# Binder design review: the arginine site of acylphosphatase

An arginine on a helix of acylphosphatase marked the site for this 87-residue minibinder, with a glycine-containing loop nearby and an aromatic tail at the end of the target chain.

Target sequence: MAQKTIRAVVSGRVQGVCFRAYTREAALRYGVKGWVRNLPDGSVEALVSGDADRVERMIAWLHQGPPSSRVSRVTLEEIEPPDEQFTAFEIRYW

Starting binder: MKAWKKLPRSQKKTLSDFLEDLSFYADFFPGDIQEEFASALAQLEKRLPSRDVIRALREHFGSLSKDEMIREIKRLFAELREDLRRQ

Predicted structure:
């Protein structure tokens, strides 16, 4: 299966609307791994890794966001998988 | 004593983010709240340098029933958000 790893930065009204928790639940539903965190500039950063078709579904979800959010931009970068091995999809607080 | 009230603003924001995420689970997945709290606390502990706050959170929530935990997560989140707003 083709693997894909994407770094996404989601801009808009995306903090304070449970974006990270909804993202984790979406990642579990689509079967992708990685992490999501809040950035100091008010955006949300996610690293999404898994089968390419599942990652693409996750990217589509990130463009929609949770019900109370307003996503204005999603900046994507395909990257090489990091040395870190992902066993789940987690929320990071740093 | 409320160990978190003395945290620097950036660390209070981190704690607020932690409580926001748990408030989601309290609202939509209340049956999983004890497990979600433990998982989120483990992640918070890896990144937050205040071990006193982590210990206080673990001790404070460790004696609560599921219903008490749900109420306390929401109460503490509201308290911390108001504290941050009043800076």
């Amino acid at each position: 299966m083709a693997q894909k790893t994407i770094r996404a930065v989601v801009s808009g009204r995306v903090q304070g609307v449970c974006f990270r928790a909804y993202t984790r639940e979406a990642a579990l539903r689509y079967g992708v791994k990685g992490w999501v965190r809040n950035l100091p500039d008010g955006s949300v950063e996610a690293l999404v890794s898994g089968d390419a078709d599942r990652v693409e579904r996750m990217i589509a979800w990130l463009h929609q966001g949770p019900p109370s959010s307003r996503v204005s931009r999603v900046t994507l970068e395909e990257i090489e998988p990091p040395d870190e091995q992902f066993t789940a999809f987690e929320i990071r607080y740093w | 004593m409320k160990a978190w009230k003395k945290l620097p603003r950036s660390q209070k924001k981190t704690l607020s983010d932690f409580l926001e995420d748990l408030s989601f689970y309290a609202d939509f997945f209340p049956g999983d709240i004890q497990e979600e709290f433990a998982s989120a606390l483990a992640q918070l502990e890896k990144r937050l340098p205040s071990r006193d706050v982590i210990r206080a959170l673990r001790e404070h929530f460790g004696s609560l029933s599921k219903d008490e935990m749900i109420r306390e997560i929401k109460r503490l989140f509201a308290e911390l958000r108001e504290d941050l707003r009043r800076q």

In the starting design, D17, E20 and D21 on the binder's first helix formed salt bridges with that arginine, R20. The binder's second helix reached the target's R24 and its tail residues Y93 and W94. All structures and binding outcomes here were computed, not measured. Each mutation was made on the best design so far, called the baseline, and compared with it.

## Trial 1: F29→A

The predicted effect of F29→A on affinity was negligible. F29, in a binder loop, had rested against target E25, whereas alanine made no lasting contact. Binder F28 took up packing against E25, which may have covered the loss. The baseline was unchanged.

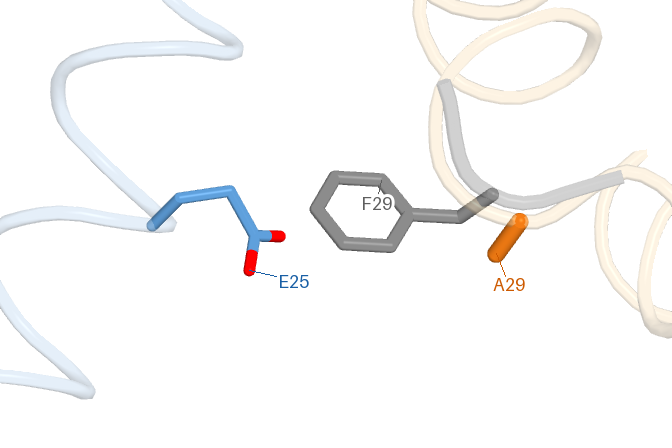
F29→A beside target E25, with the old side chain in gray, the new one in orange and target residues in blue. Dashes in these pictures mark polar contacts in a single prediction; a bond that most other predictions lack is treated as absent in the text.

## Trial 2: Q43→M

Introducing Q43→M gave looser predicted binding. On the binder's second helix, methionine lay against target Y93 as glutamine had. Elsewhere, binder D21 lost its packing against Y93, binder F24 came away from target E25, and binder Y25 lost its hydrogen bond to target R24. The cost therefore seemed to be spread across the interface, and glutamine stayed.

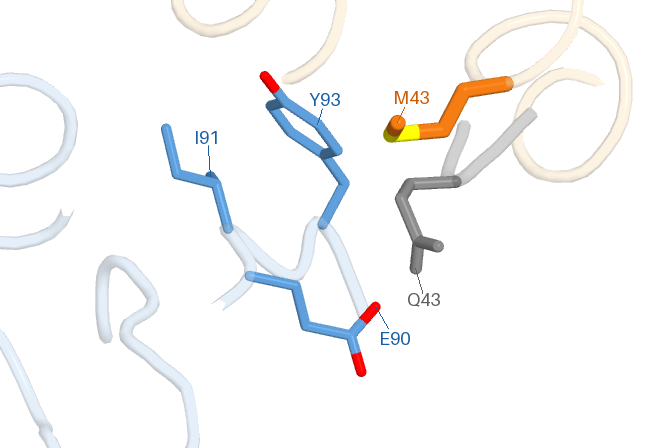
Q43→M with target E90, I91 and Y93.

## Trial 3: Y25→F

The outcome of Y25→F was a large loss of predicted binding. Y25, on the binder's first helix, had packed against target A21 and E25 and hydrogen-bonded to R24 and E25. Without the hydroxyl, the binder could not be placed reliably. A wholly nonpolar ring may have been a poor neighbor for those charged side chains. The mutation was dropped.

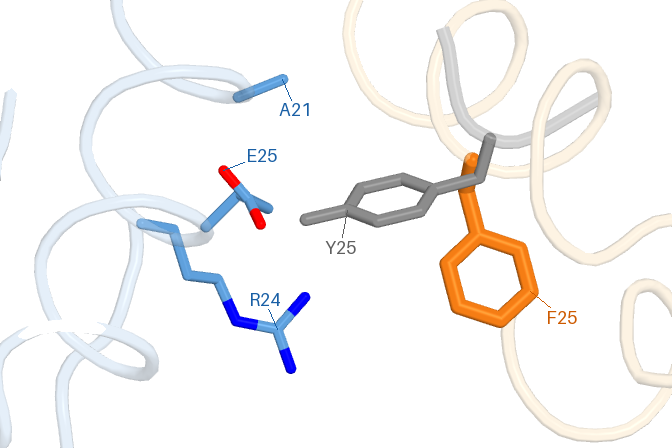
Y25→F with target A21, R24 and E25.

## Trial 4: D52→E

The predicted affinity of the D52→E variant came out far ahead of the baseline. Position 52 lay on the binder's third helix, and neither acid held a contact with the target, so the contacts did not explain the gain. Glutamate generally suits a helix better than aspartate and may have steadied the fold. This variant became the baseline.

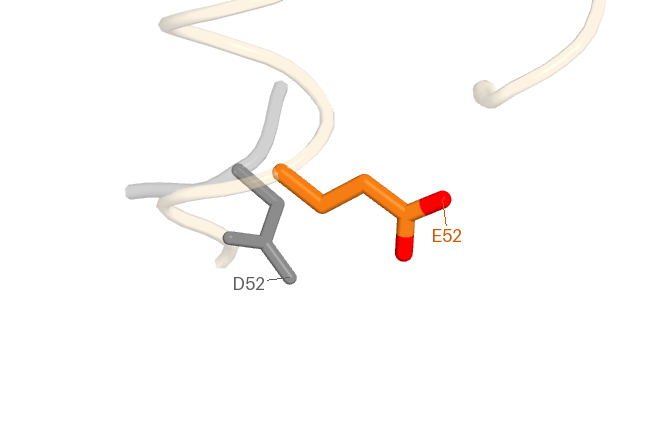
D52→E, with no target residue close enough to be drawn.

## Trial 5: Q43→K

With Q43→K, the binder was predicted to bind much less readily. Lysine gave up glutamine's packing against target Y93 and found no stable partner. The binder shifted, separating its D21 from target I91 and costing its Y25 both the packing against target A21 and the hydrogen bond to R24. Together with the methionine result, this suggested a preference for a neutral, polar side chain here. Lysine was not kept.

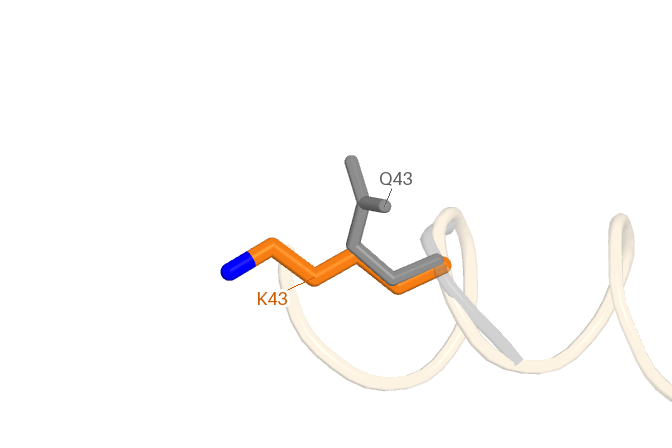
Q43→K, with the old binder laid onto the new pose and no target residue near enough to be drawn.

## Trial 6: D32→R

The binder was altered by D32→R, and its modelled grip tightened. Aspartate, on the second helix, had made no regular contact, while arginine formed a salt bridge with target E25. Binder D21 also gained packing against target R20. The new bridge plausibly outweighed the like charges now close together, binder R32 near target R24 and binder E36 near target E25. The mutation joined D52→E in the baseline.

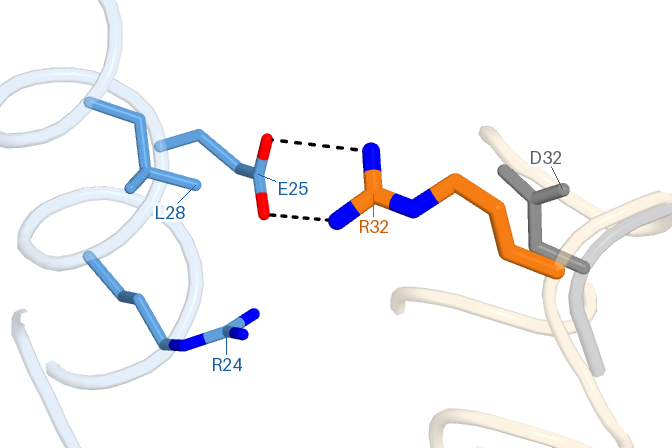
D32→R with target R24, E25 and L28.

## Trial 7: F18→D

The computed effect of F18→D on affinity was severely detrimental. F18, on the binder's first helix, had packed against target Y93, and the aspartate variant had no dependable bound arrangement. A small, charged group probably could not replace the nonpolar surface that the ring offered. Phenylalanine was retained.

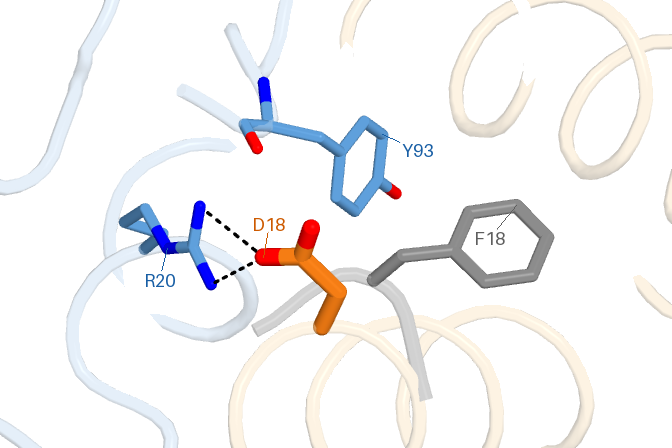
F18→D with target R20 and Y93.

## Trial 8: D17→V

When D17→V was introduced, predicted binding became far looser. On the binder's first helix, D17 had held target R20 through a salt bridge and a backbone hydrogen bond, packed against R20 and Y93, and hydrogen-bonded to N38. With valine, the binder's placement became uncertain. Valine lacks both the charge and the side-chain hydrogen bonding, which likely accounted for the loss. The baseline stood.

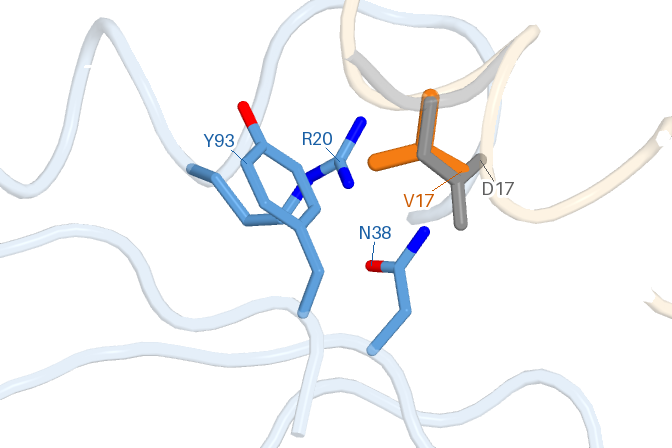
D17→V laid onto the earlier design's pose, with target R20, N38 and Y93.

## Trial 9: R47→I

R47→I resulted in a steep loss of predicted binding. Isoleucine, on the binder's second helix, still lay against target Y93 and W94 as arginine had. Binder E20 gained a hydrogen bond to the backbone of target G16, but binder F18 left Y93 and binder Q43 lost a hydrogen bond to target E90. The stiff, branched side chain may have disturbed its neighbors' fit around the tail. It was not carried forward.

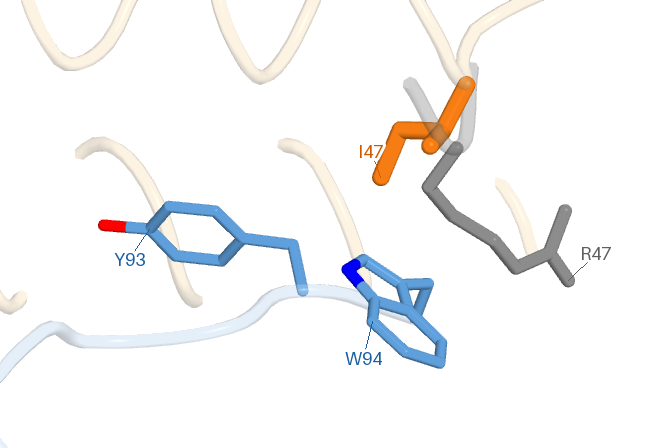
R47→I with target Y93 and W94.

## Trial 10: E20→D

Set against the baseline, the E20→D variant fell far behind in computed affinity. From the binder's first helix, E20 had packed against target G16 and C18 and hydrogen-bonded to the backbone of V17 and C18. Aspartate kept the salt bridge with target R20, but bonded to G16 in place of V17 and stopped packing against C18. Binder Q43 also lost a hydrogen bond to target W94. Charge alone appeared insufficient without glutamate's reach into the loop, and E20 stayed.

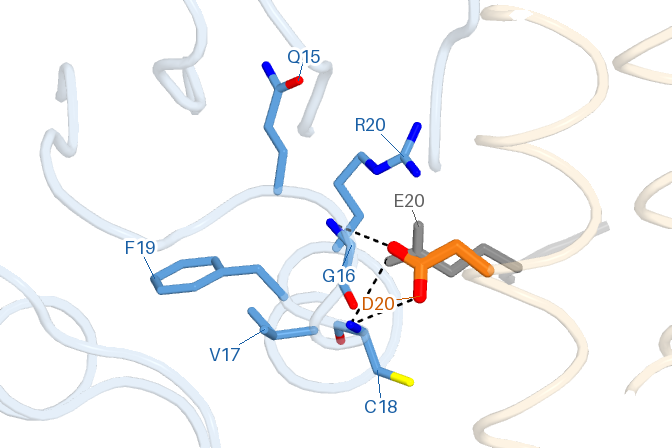
E20→D with the target stretch from Q15 to R20.

## Trial 11: F18→Y

Carrying F18→Y, the binder was expected to bind far less readily. The ring still met target Y93, and some new contacts formed elsewhere. However, binder D17 lost its hydrogen bond to target N38, and binder Q43 parted from target E90 and Y93. As with aspartate, added polarity seemed unwelcome at this position, though the hydroxyl's bulk may also have mattered. The baseline kept F18.

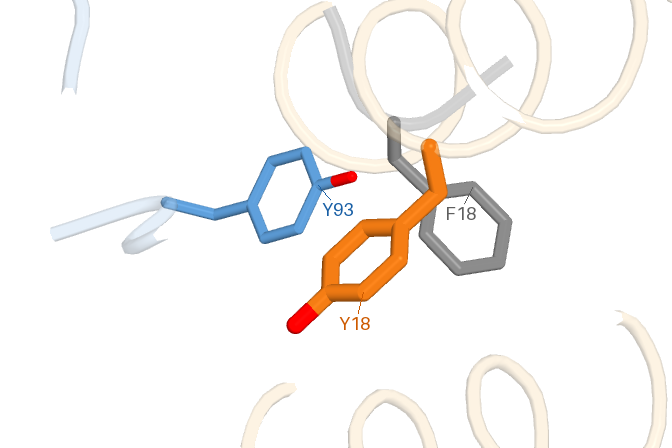
F18→Y with target Y93.

## Trial 12: R47→G

Altering the binder by R47→G tightened its predicted hold. Glycine only grazed target Y93 and W94, where arginine had packed, but binder L44 gained packing against Y93. Removing the side chain may have let the second helix settle against the tail in a way that neither arginine nor isoleucine allowed on this baseline. The mutation was carried forward.

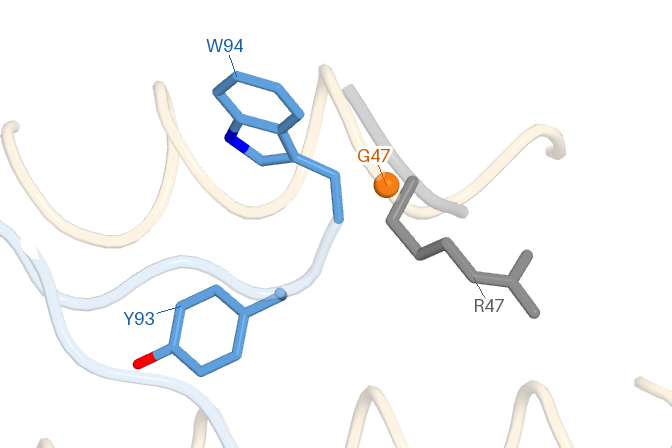
R47→G with target Y93 and W94.

## Trial 13: F28→K

The expected effect of F28→K on affinity was essentially nil. At this position late in the binder's first helix, phenylalanine and lysine each only brushed target Y22, so there was apparently little to gain or lose. The baseline was unchanged.

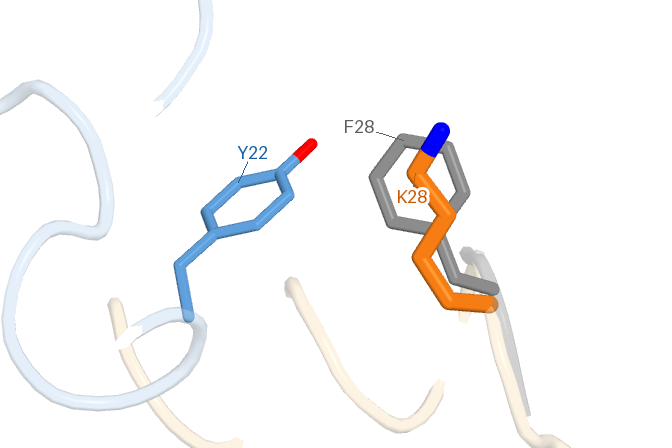
F28→K with target Y22.

## Trial 14: Y25→Q

Introducing Y25→Q left predicted binding steady. Glutamine made only glancing contact with target R24 and E25, giving up tyrosine's packing and hydrogen bonds. Binder R32 lost its salt bridge to E25 but also moved clear of R24, and binder D21 stopped packing against target R20. The contacts did not readily explain the even result. Unlike phenylalanine, tried on an earlier baseline, glutamine kept a polar tip, which may have suited this charged patch. Tyrosine remained.

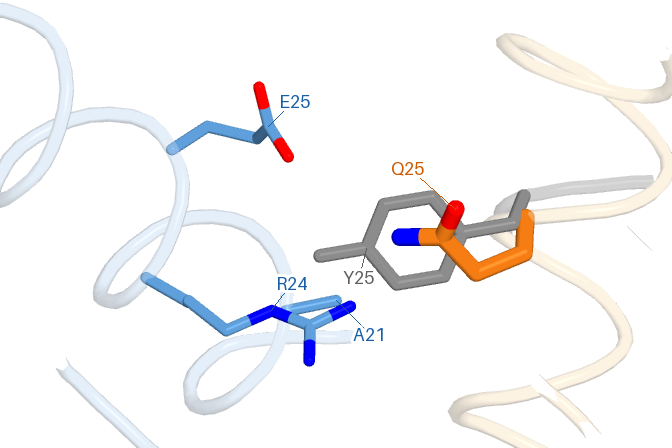
Y25→Q with target A21, R24 and E25.

## Trial 15: D67→E

The outcome of D67→E was no real change in modelled binding. Neither residue, on the binder's fourth helix, engaged the target. The benefit of the same exchange at position 52 thus did not extend to this helix, and the mutation was not adopted.

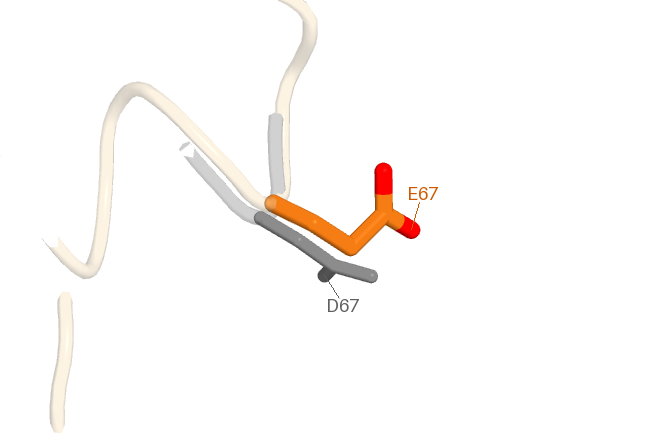
D67→E, with no target residue close enough to be drawn.

## Trial 16: E36→W

The predicted affinity of the E36→W variant came out about even with the baseline. On the binder's second helix, tryptophan replaced a salt bridge to target R24 with packing against it, and removed an acid from beside target E25. Binder R32 lost both its bridge to E25 and its proximity to R24. These gains and losses may have cancelled. E36 was kept.

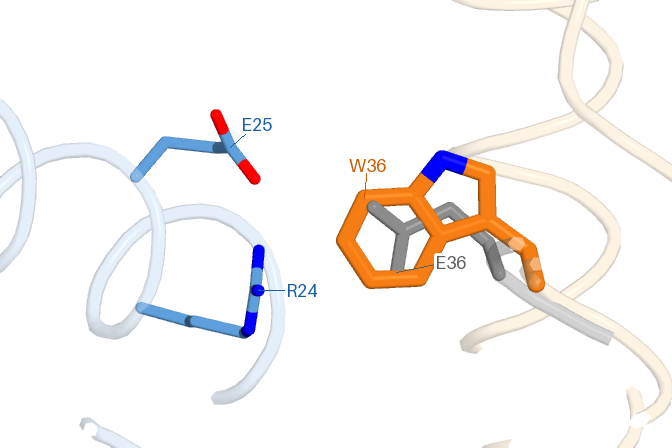
E36→W with target R24 and E25.

## Trial 17: S39→I

With S39→I, the binder was predicted to bind much as before. Serine, on the second helix, had no consistent partner, and isoleucine only just reached target R24, probably too lightly to matter. The baseline stood.

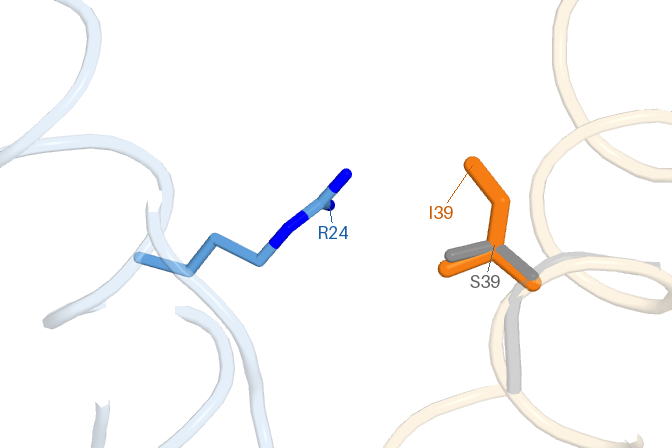
S39→I with target R24.

## The best design and what the target favored

The best design combined D32→R/R47→G/D52→E. Its predicted binding was far better than that of the starting design, and its interface was modelled with confidence.

Final binder: MKAWKKLPRSQKKTLSDFLEDLSFYADFFPGRIQEEFASALAQLEKGLPSREVIRALREHFGSLSKDEMIREIKRLFAELREDLRRQ

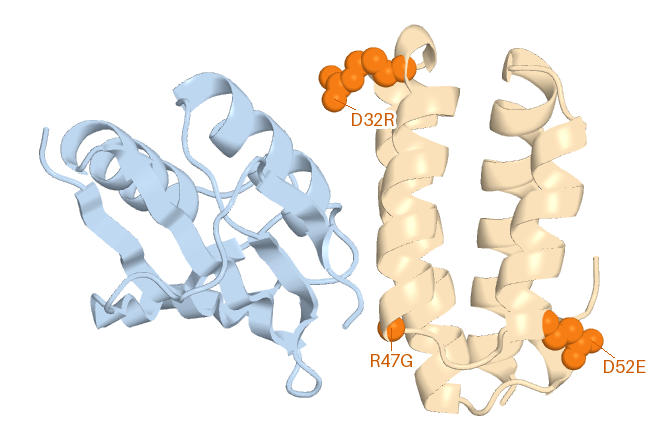
The final complex, with the target in pale blue, the binder in pale orange and the side chains that differ from the start as orange spheres.

The predictions favored an interface carried by the binder's first helix, with the acids D17, E20 and D21 around target R20. Position 17 did best with aspartate, and position 20 needed glutamate's length to fit the target loop. Binder F18 supplied a nonpolar ring for target Y93, while F24 covered target C18, A21, Y22 and E25. Binder D21 and F24 were never varied, so their importance rested on contacts alone.

Facing target R24 and E25, the predictions favored a polar-tipped residue at binder position 25, either tyrosine or glutamine, and arginine at 32. Beside the aromatic tail they preferred glutamine at 43 and glycine at 47, and away from the interface, glutamate at 52. Binder positions 28, 29, 36, 39 and 67 each tolerated the one substitution tried. By the same predictions, the choices to avoid in the binder were valine at 17, added polarity at 18, a shorter acid at 20, phenylalanine at 25, methionine or lysine at 43, and isoleucine at 47.